Researcher: The target is bacterial molybdopterin-guanine dinucleotide biosynthesis protein B.

Target sequence: MAKKAIPVIAIVGRSKVGKTTLIEKLIPLFTRKGFKVATIKHHLHDFDIDYPGKDSFRHKQAGAKLTMIVSPRKIGFVENLEEEIGIEEICNRYLYNIDIVIAEGFKRASIPKIEVFQKRAGNLPVCNNDKQLIAIVTDDTIDMPVPLFKTRDIDGIAEFIMEKFF

Starting minibinder sequence: ISDAEKRRMLAEVAALFGELGAERAQEGFRDLAESEDIQVVRRFSEEDLRFLVRFARRRARRQRAAARR

This is the structural model for those sequences.
């Protein structure tokens, strides 16, 4: 049966403005309250999640389309894609039993965005003209038509996200 | 608070998320409230449960008020 789309929020911003740190702090605020959280990171270049000499790397090098590593409490895998897939298809193919997705990056995707902004990284937010920008996290002064949160106001940011999607 | 009270709070949260159309969250919190493993229930702090109940009640009130306009 078709299911409603899982809420997805993108955390965006220039390099090294604190996107990963914000996500690391947000996750426990949701999970300790019983929400099941998934994260997706947009990586612009190819990557390996394994290394030479591991059994999984050898399977992949031999041409496996999908290689999985399974233990009692964890599963990891890498799948080779023939073409890039969008965040909606990622969620539909791979996510089950998830209440919210926090994406790192995906600034070009058609999803709601919170930008982490620092003036030292650039004069304007990367989402300056994006109608799907819903908030900015910054300790700097900026005039934007969305709510602003200080970087340390993790609880306020989490509550804002909850209000938006639940 | 007691384990039974925690279960009642989780069940209320589930019902309110159902009213809000958050069906995955409703199912998840219902499963937590009905879990046979008491440690699943005990891991919730009173603070987090009270926050969830207040949040869900406030959201439900806003939705009902908006529907009357």
């Amino acid at each position: 049966m078709a299911k409603k789309a899982i809420p997805v929020i993108a955390i965006v911003g220039r390099s090294k403005v604190g996107k990963t740190t914000l996500i690391e702090k947000l996750i426990p605020l949701f999970t300790r309250k019983g929400f099941k959280v998934a994260t997706i990171k947009h990586h612009l270049h190819d990557f390996d999640i394994d290394y030479p000499g591991k059994d999984s790397f050898r399977h992949k090098q031999a041409g496996a389309k999908l290689t999985m590593i399974v233990s009692p409490r964890k599963i990891g895998f890498v799948e080779n894609l023939e073409e890039e897939i969008g965040i909606e298809e990622i969620c539909n193919r791979y996510l089950y039993n998830i209440d919210i997705v926090i994406a790192e990056g995906f600034k070009r995707a058609s999803i709601p965005k919170i930008e982490v902004f620092q003036k030292r990284a650039g004069n304007l937010p990367v989402c300056n003209n994006d109608k799907q920008l819903i908030a900015i996290v910054t300790d700097d002064t900026i005039d934007m038509p969305v709510p602003l949160f200080k970087t340390r106001d993790i609880d306020g940011i989490a509550e804002f996200i909850m209000e938006k999607f639940f | 608070i007691s384990d039974a009270e925690k279960r009642r709070m989780l069940a209320e949260v589930a019902a309110l998320f159902g009213e809000l159309g958050a069906e995955r969250a409703q199912e998840g919190f219902r499963d937590l409230a009905e879990s046979e493993d008491i440690q699943v229930v005990r891991r919730f702090s009173e603070e987090d449960l009270r926050f969830l109940v207040r949040f869900a009640r406030r959201r439900a009130r806003r939705q009902r008020a908006a529907a009357r306009r």

Modeller: All structures and binding effects here are computed predictions, so experiments might show something different.

Researcher: The starting binder is the template, and it has no reliable placement on the target to read contacts from. Would F44L+F51M, in a loop and helix 4 respectively, be a step backward?

Modeller: Yes, predicted binding worsens, so the template stays. Two aromatic rings give way to smaller hydrophobic side chains, and the mutant has no reliable placement either. This pair alone cannot tell us which change is responsible.

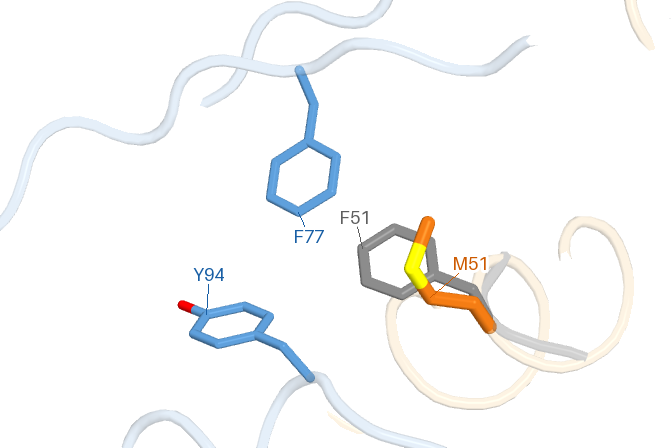
F51M near target F77 and Y94, with the old binder overlaid on the new pose, the old side chain gray, the new one orange and target residues blue. These views use one predicted model apiece and draw its polar contacts as dashes; a bond that most other predictions lack is treated as absent in the text.

Researcher: Binder R24, in helix 2, has no assignable partner. Does the R24V mutant retain less affinity than the template?

Modeller: Yes, it is predicted to retain less, and its position remains uncertain. Valine branches close to the backbone and suits helices less well than arginine, which might contribute.

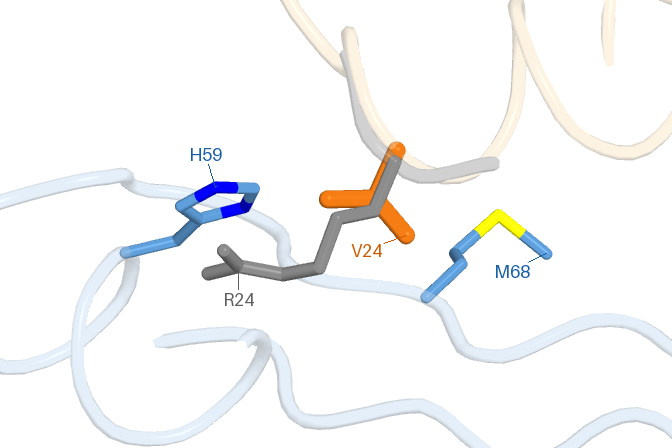
R24V near target H59 and M68, with the old binder overlaid on the new pose.

Researcher: R24K keeps the positive charge at that position. Is it favourable or unfavourable for binding?

Modeller: Unfavourable in the prediction, again without a trustworthy interface. Charge alone seems not to replace arginine, whose guanidinium group offers more ways to hydrogen bond than lysine's amine.

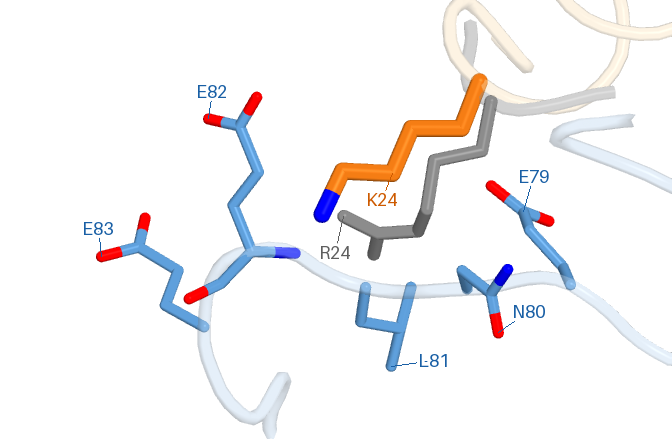
R24K near target E79, E82 and E83, with the old binder overlaid on the new pose.

Researcher: Binder R58 lies in helix 4, its contacts unknown. Would R58H set the binder back?

Modeller: Yes, modelled binding worsens. Histidine is shorter and mostly uncharged, but neither design settles clearly on the target, so no particular contact explains the loss.

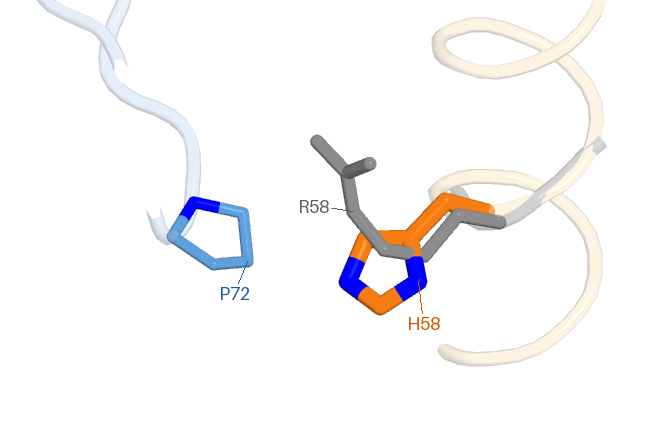
R58H near target P72, with the old binder overlaid on the new pose.

Researcher: A22R+F29R puts arginines at a loop position and in helix 2, neither with known partners. Does this mutant hold less affinity than the template?

Modeller: Yes, it is expected to hold less, and no dependable binding mode emerges. Swapping an aromatic ring for a charge could disturb hydrophobic packing, though the two changes cannot be separated.

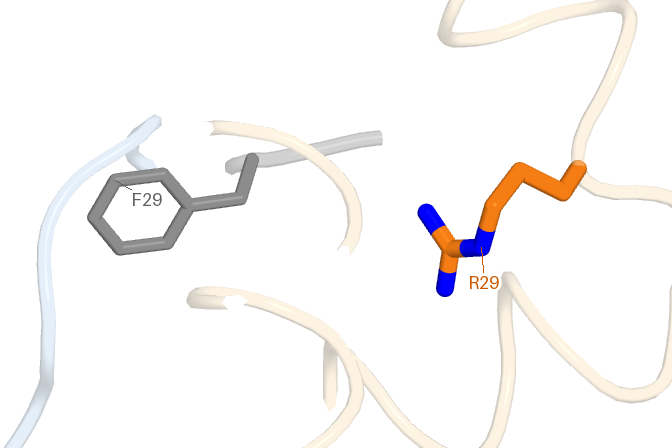
F29R, with the old binder overlaid on the new pose and no target residue close enough to draw.

Researcher: Binder F55 in helix 4 also lacks defined contacts. Is F55L favourable or unfavourable?

Modeller: Unfavourable, as computed. Leucine stays hydrophobic but offers less surface than the ring. That may matter, although the mutant's placement is too uncertain to show how.

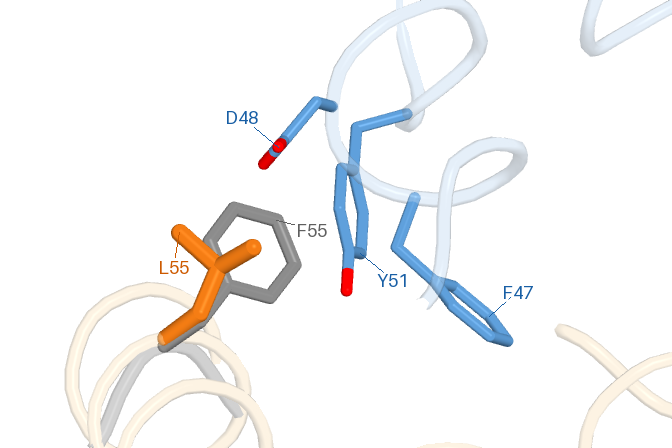
F55L near target F47, D48 and Y51, with the old binder overlaid on the new pose.

Researcher: Would the loop change F44L be a step backward on its own, with the phenylalanine's partners still undefined?

Modeller: No, the prediction is more like standing still. The interface stays unresolved and the template keeps F44. This suggests that the earlier loss with F44L+F51M comes from F51M, alone or in combination.

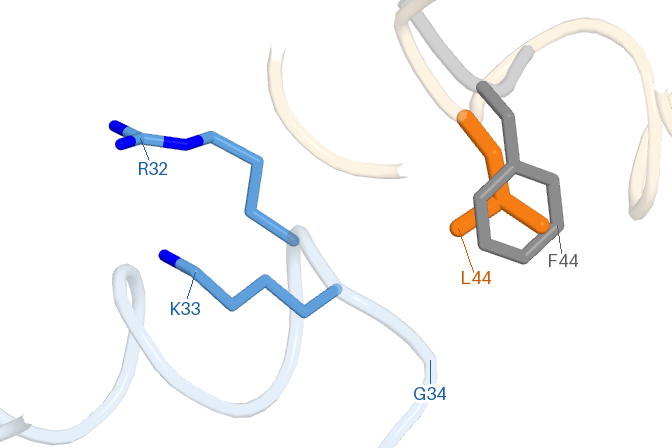
F44L beside target R32, K33 and G34.

Researcher: R24M gives that helix 2 position a long, uncharged side chain. Does the mutant retain less affinity than the template?

Modeller: Yes, its predicted affinity is lower, with no reliable contacts to explain why. Methionine suits helices, so helix preference cannot be the whole story. Since valine and lysine also lose, I suspect arginine's head group matters.

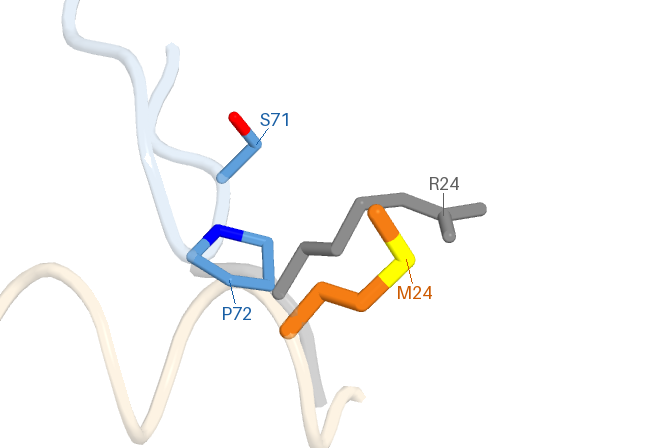
R24M near target S71 and P72, with the old binder overlaid on the new pose.

Researcher: Next door in helix 2, binder A25 has no established contacts. Is A25L favourable or unfavourable?

Modeller: Strongly favourable for predicted binding, and this mutant becomes the template. The binder now takes a well-defined position, with L25 nestled against target F35, D99 and F166. Leucine probably fills a space beside the two aromatic rings that alanine's methyl group cannot reach.

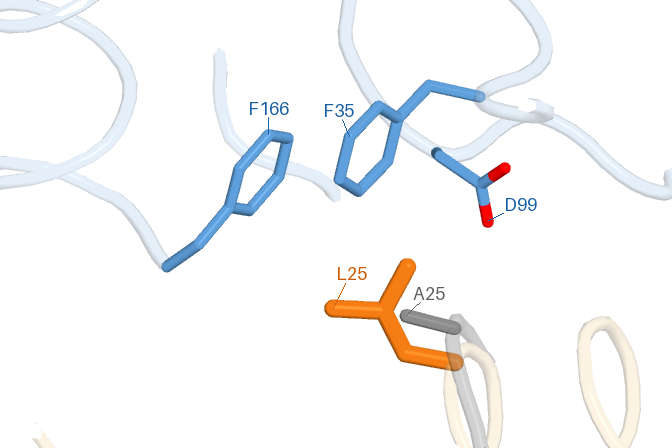
A25L beside target F35, D99 and F166.

Researcher: In this template, binder L52 in helix 4 rests against target K33 and F35. Would L52W be a step backward?

Modeller: Yes, modelled binding worsens sharply, and the binder loses its clear placement. Leucine seems well sized for the target's ring and the hydrocarbon stem of its lysine, whereas tryptophan is probably too bulky.

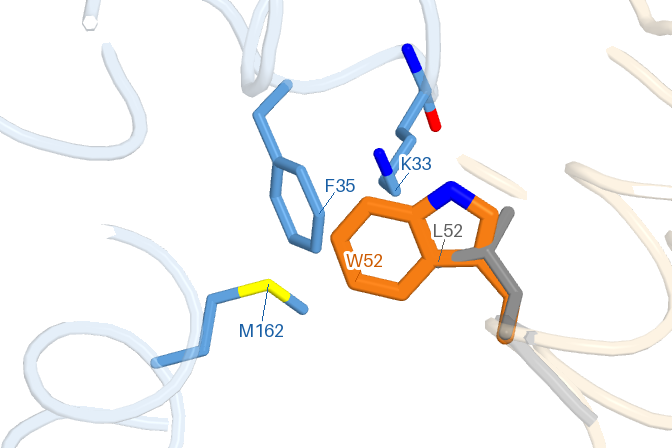
L52W near target K33, F35 and M162, with the mutant overlaid on the template's pose.

Researcher: In binder helix 2, F29 lies against target G34 and F35, while L32 only grazes target G34. Does F29M+L32F retain less affinity than the template?

Modeller: Yes, far less by prediction, and its interface becomes uncertain. Removing one ring may cost packing on target F35, and adding another may crowd the surroundings. Either change, or both, could be responsible.

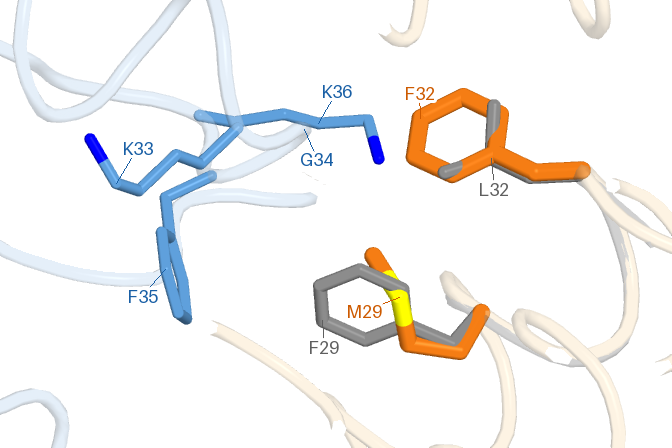
F29M+L32F near target K33, G34, F35 and K36, with the mutant overlaid on the template's pose.

Researcher: Binder A22, in the loop before helix 2, makes no consistent contact with the target. Is A22N favourable or unfavourable?

Modeller: Favourable by a large predicted margin, so N22 joins L25 in the template. The asparagine only brushes target K4, which hardly explains such a gain. It might instead stabilise the turn into the helix, as asparagine often does.

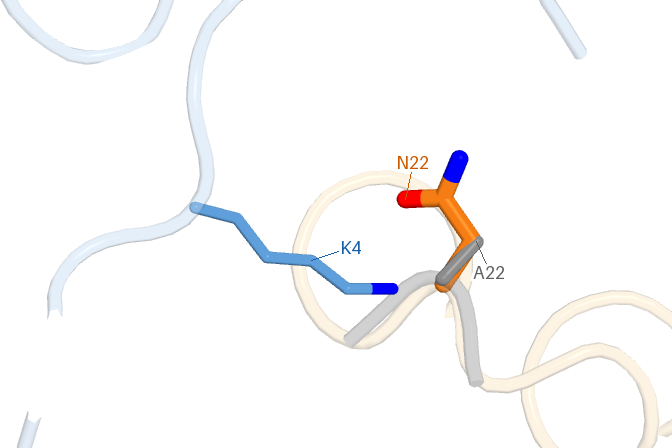
A22N beside target K4.

Researcher: In the same loop, the backbone of binder G21 hydrogen bonds to target K4. Would G21A set the binder back?

Modeller: Yes, computed binding is much worse, and the mutant has no dependable placement. Alanine can make the same backbone bonds, so the loop may need angles that favour glycine, or lack room for a methyl group.

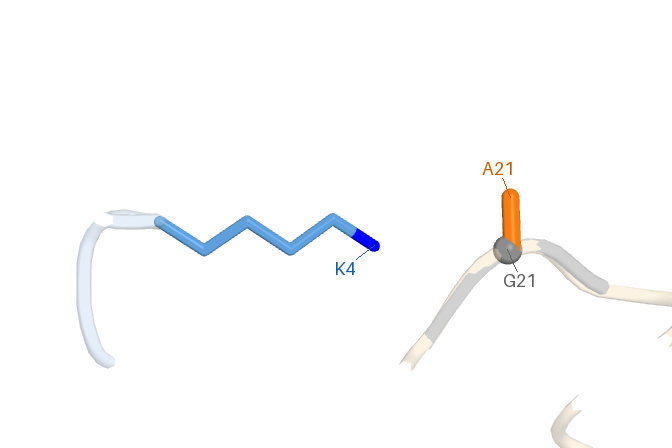
G21A near target K4, with the mutant overlaid on the template's pose.

Researcher: Binder E23 in helix 2 has no lasting target contact, while R59 in helix 4 hydrogen bonds to the backbone of target F166. Does E23D+R59K retain less affinity than the template?

Modeller: No, it is predicted to hold more, and both changes enter the template. Binder D23 lightly contacts target M1, and K59 bonds to the backbone of target E163. Elsewhere, binder R24 gains packing against target I6, while binder R58 loses a salt bridge to target E159. The shorter side chains keep their charges and may let the binder sit more snugly, but neither can take the credit alone.

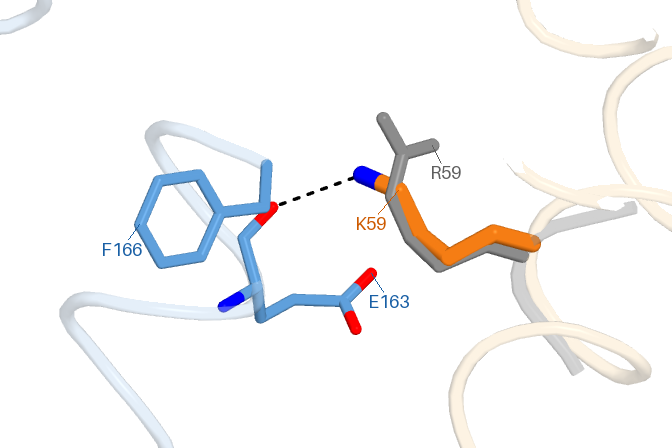
R59K beside target E163 and F166.

Researcher: Binder N22 makes only glancing contact with target K4. Is N22W favourable or unfavourable?

Modeller: Very unfavourable in the prediction, leaving no clear binding mode. With asparagine ahead of both small alanine and large tryptophan, this loop position seems to reward a compact polar group, perhaps for its effect on loop shape.

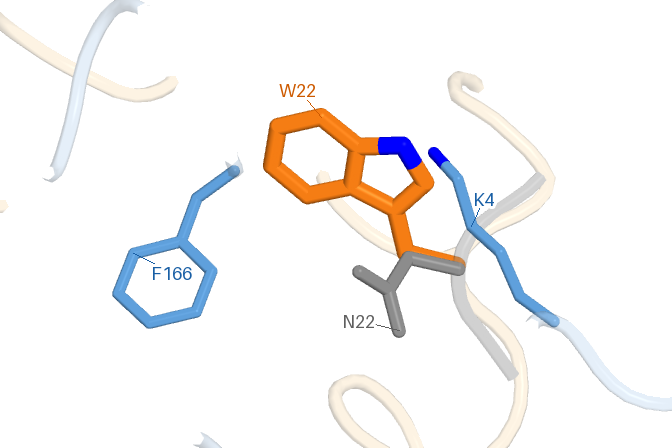
N22W near target K4 and F166, with the mutant overlaid on the template's pose.

Researcher: Binder R62 in helix 4 forms a salt bridge with target E163. Would R62D be a step backward?

Modeller: Yes, a long one for predicted binding, and the placement becomes unreliable. Aspartate cannot form that bridge and would put a negative charge near the glutamate, probably turning attraction into repulsion.

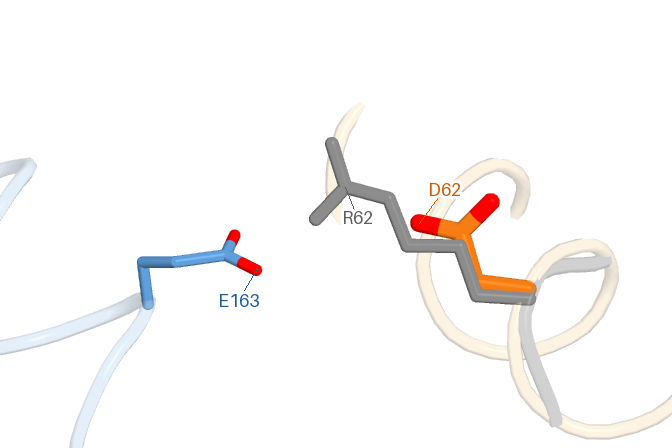
R62D near target E163, with the mutant overlaid on the template's pose.

Researcher: Binder G21 now just skims target K4, while binder R24 hydrogen bonds to that lysine's backbone and leans on target I6. Does G21W+R24Y retain less affinity than the template?

Modeller: Yes, it is expected to retain far less, with no trustworthy interface. Tryptophan may distort the loop, and tyrosine may miss arginine's backbone bond. Both ideas fit the single changes at these positions, but their shares of the loss are unknown.

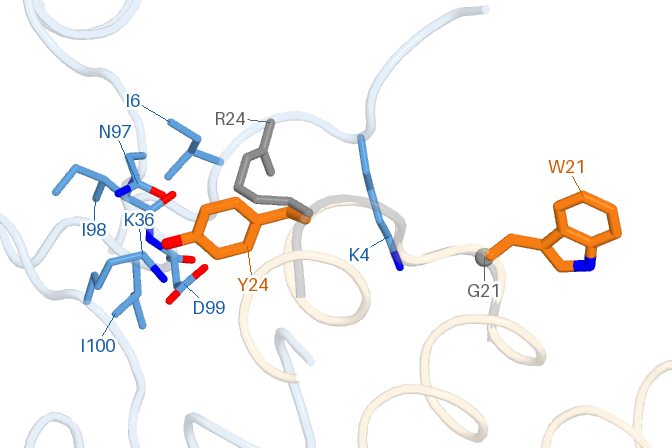
G21W+R24Y near target K4, I6, I98 and D99, with the mutant overlaid on the template's pose.

Researcher: Binder R24 engages target K4 and I6, and binder L52 sits against target K33 and F35. Is R24Q+L52E favourable or unfavourable?

Modeller: Strongly unfavourable as modelled, and the binder no longer settles in a clear position. Glutamine lacks arginine's reach and charge, while glutamate would bring a charge against the ring of target F35. Either could hurt, and the template stays as it is.

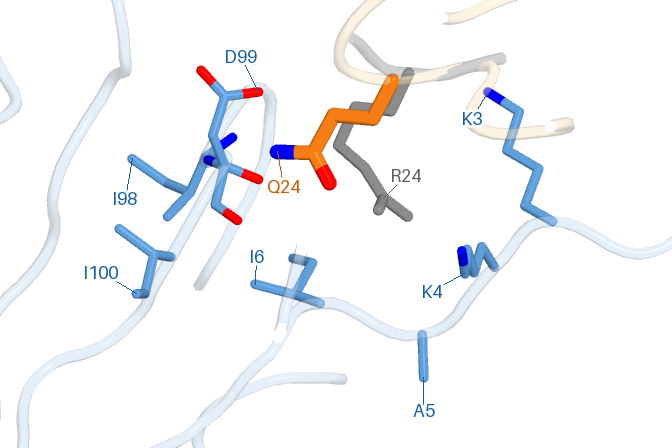
R24Q near target K4, I6 and D99, with the mutant overlaid on the template's pose.

Researcher: Which design comes out best overall?

Modeller: The one carrying A22N+E23D+A25L+R59K. It is predicted to bind far better than the start, with a well-defined interface.

Its sequence is: ISDAEKRRMLAEVAALFGELGNDRLQEGFRDLAESEDIQVVRRFSEEDLRFLVRFARRKARRQRAAARR

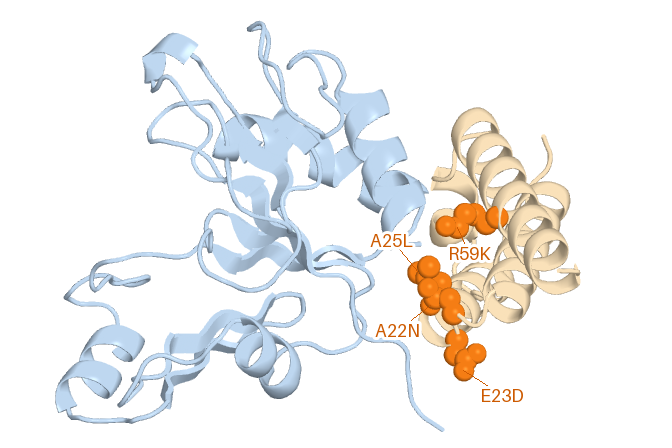
The whole final complex, with the target pale blue, the binder pale orange and side chains that differ from the start as orange spheres.

Researcher: What does this target want from a binder?

Modeller: The predictions favour closely fitted hydrophobic side chains around target F35, which binder F17, L25, F29 and L52 all contact. Leucine at binder position 25 has the clearest support, and leucine also suits 52. Binder F51 and F55 extend the packing over target M162, with F55 reaching target F166. Binder F44 covers target K33 and G34, although leucine does about as well there in the starting design.

Around that patch, they favour complementary charges and bonds to the target's backbone. Binder D48 pairs with target R32 and K33, though no mutant tests it. Binder R58 and R62 form salt bridges with target E163, whose backbone accepts a hydrogen bond from binder K59. Near target K4 and I6, the preferred binder residues are glycine at 21, asparagine at 22 and arginine at 24.

The predictions argue against tryptophan at binder positions 22 or 52, even a small side chain at 21, a negative charge at 62, and replacing R24. They also disfavour F55L and R58H, though that evidence comes from the start, whose interface is uncertain.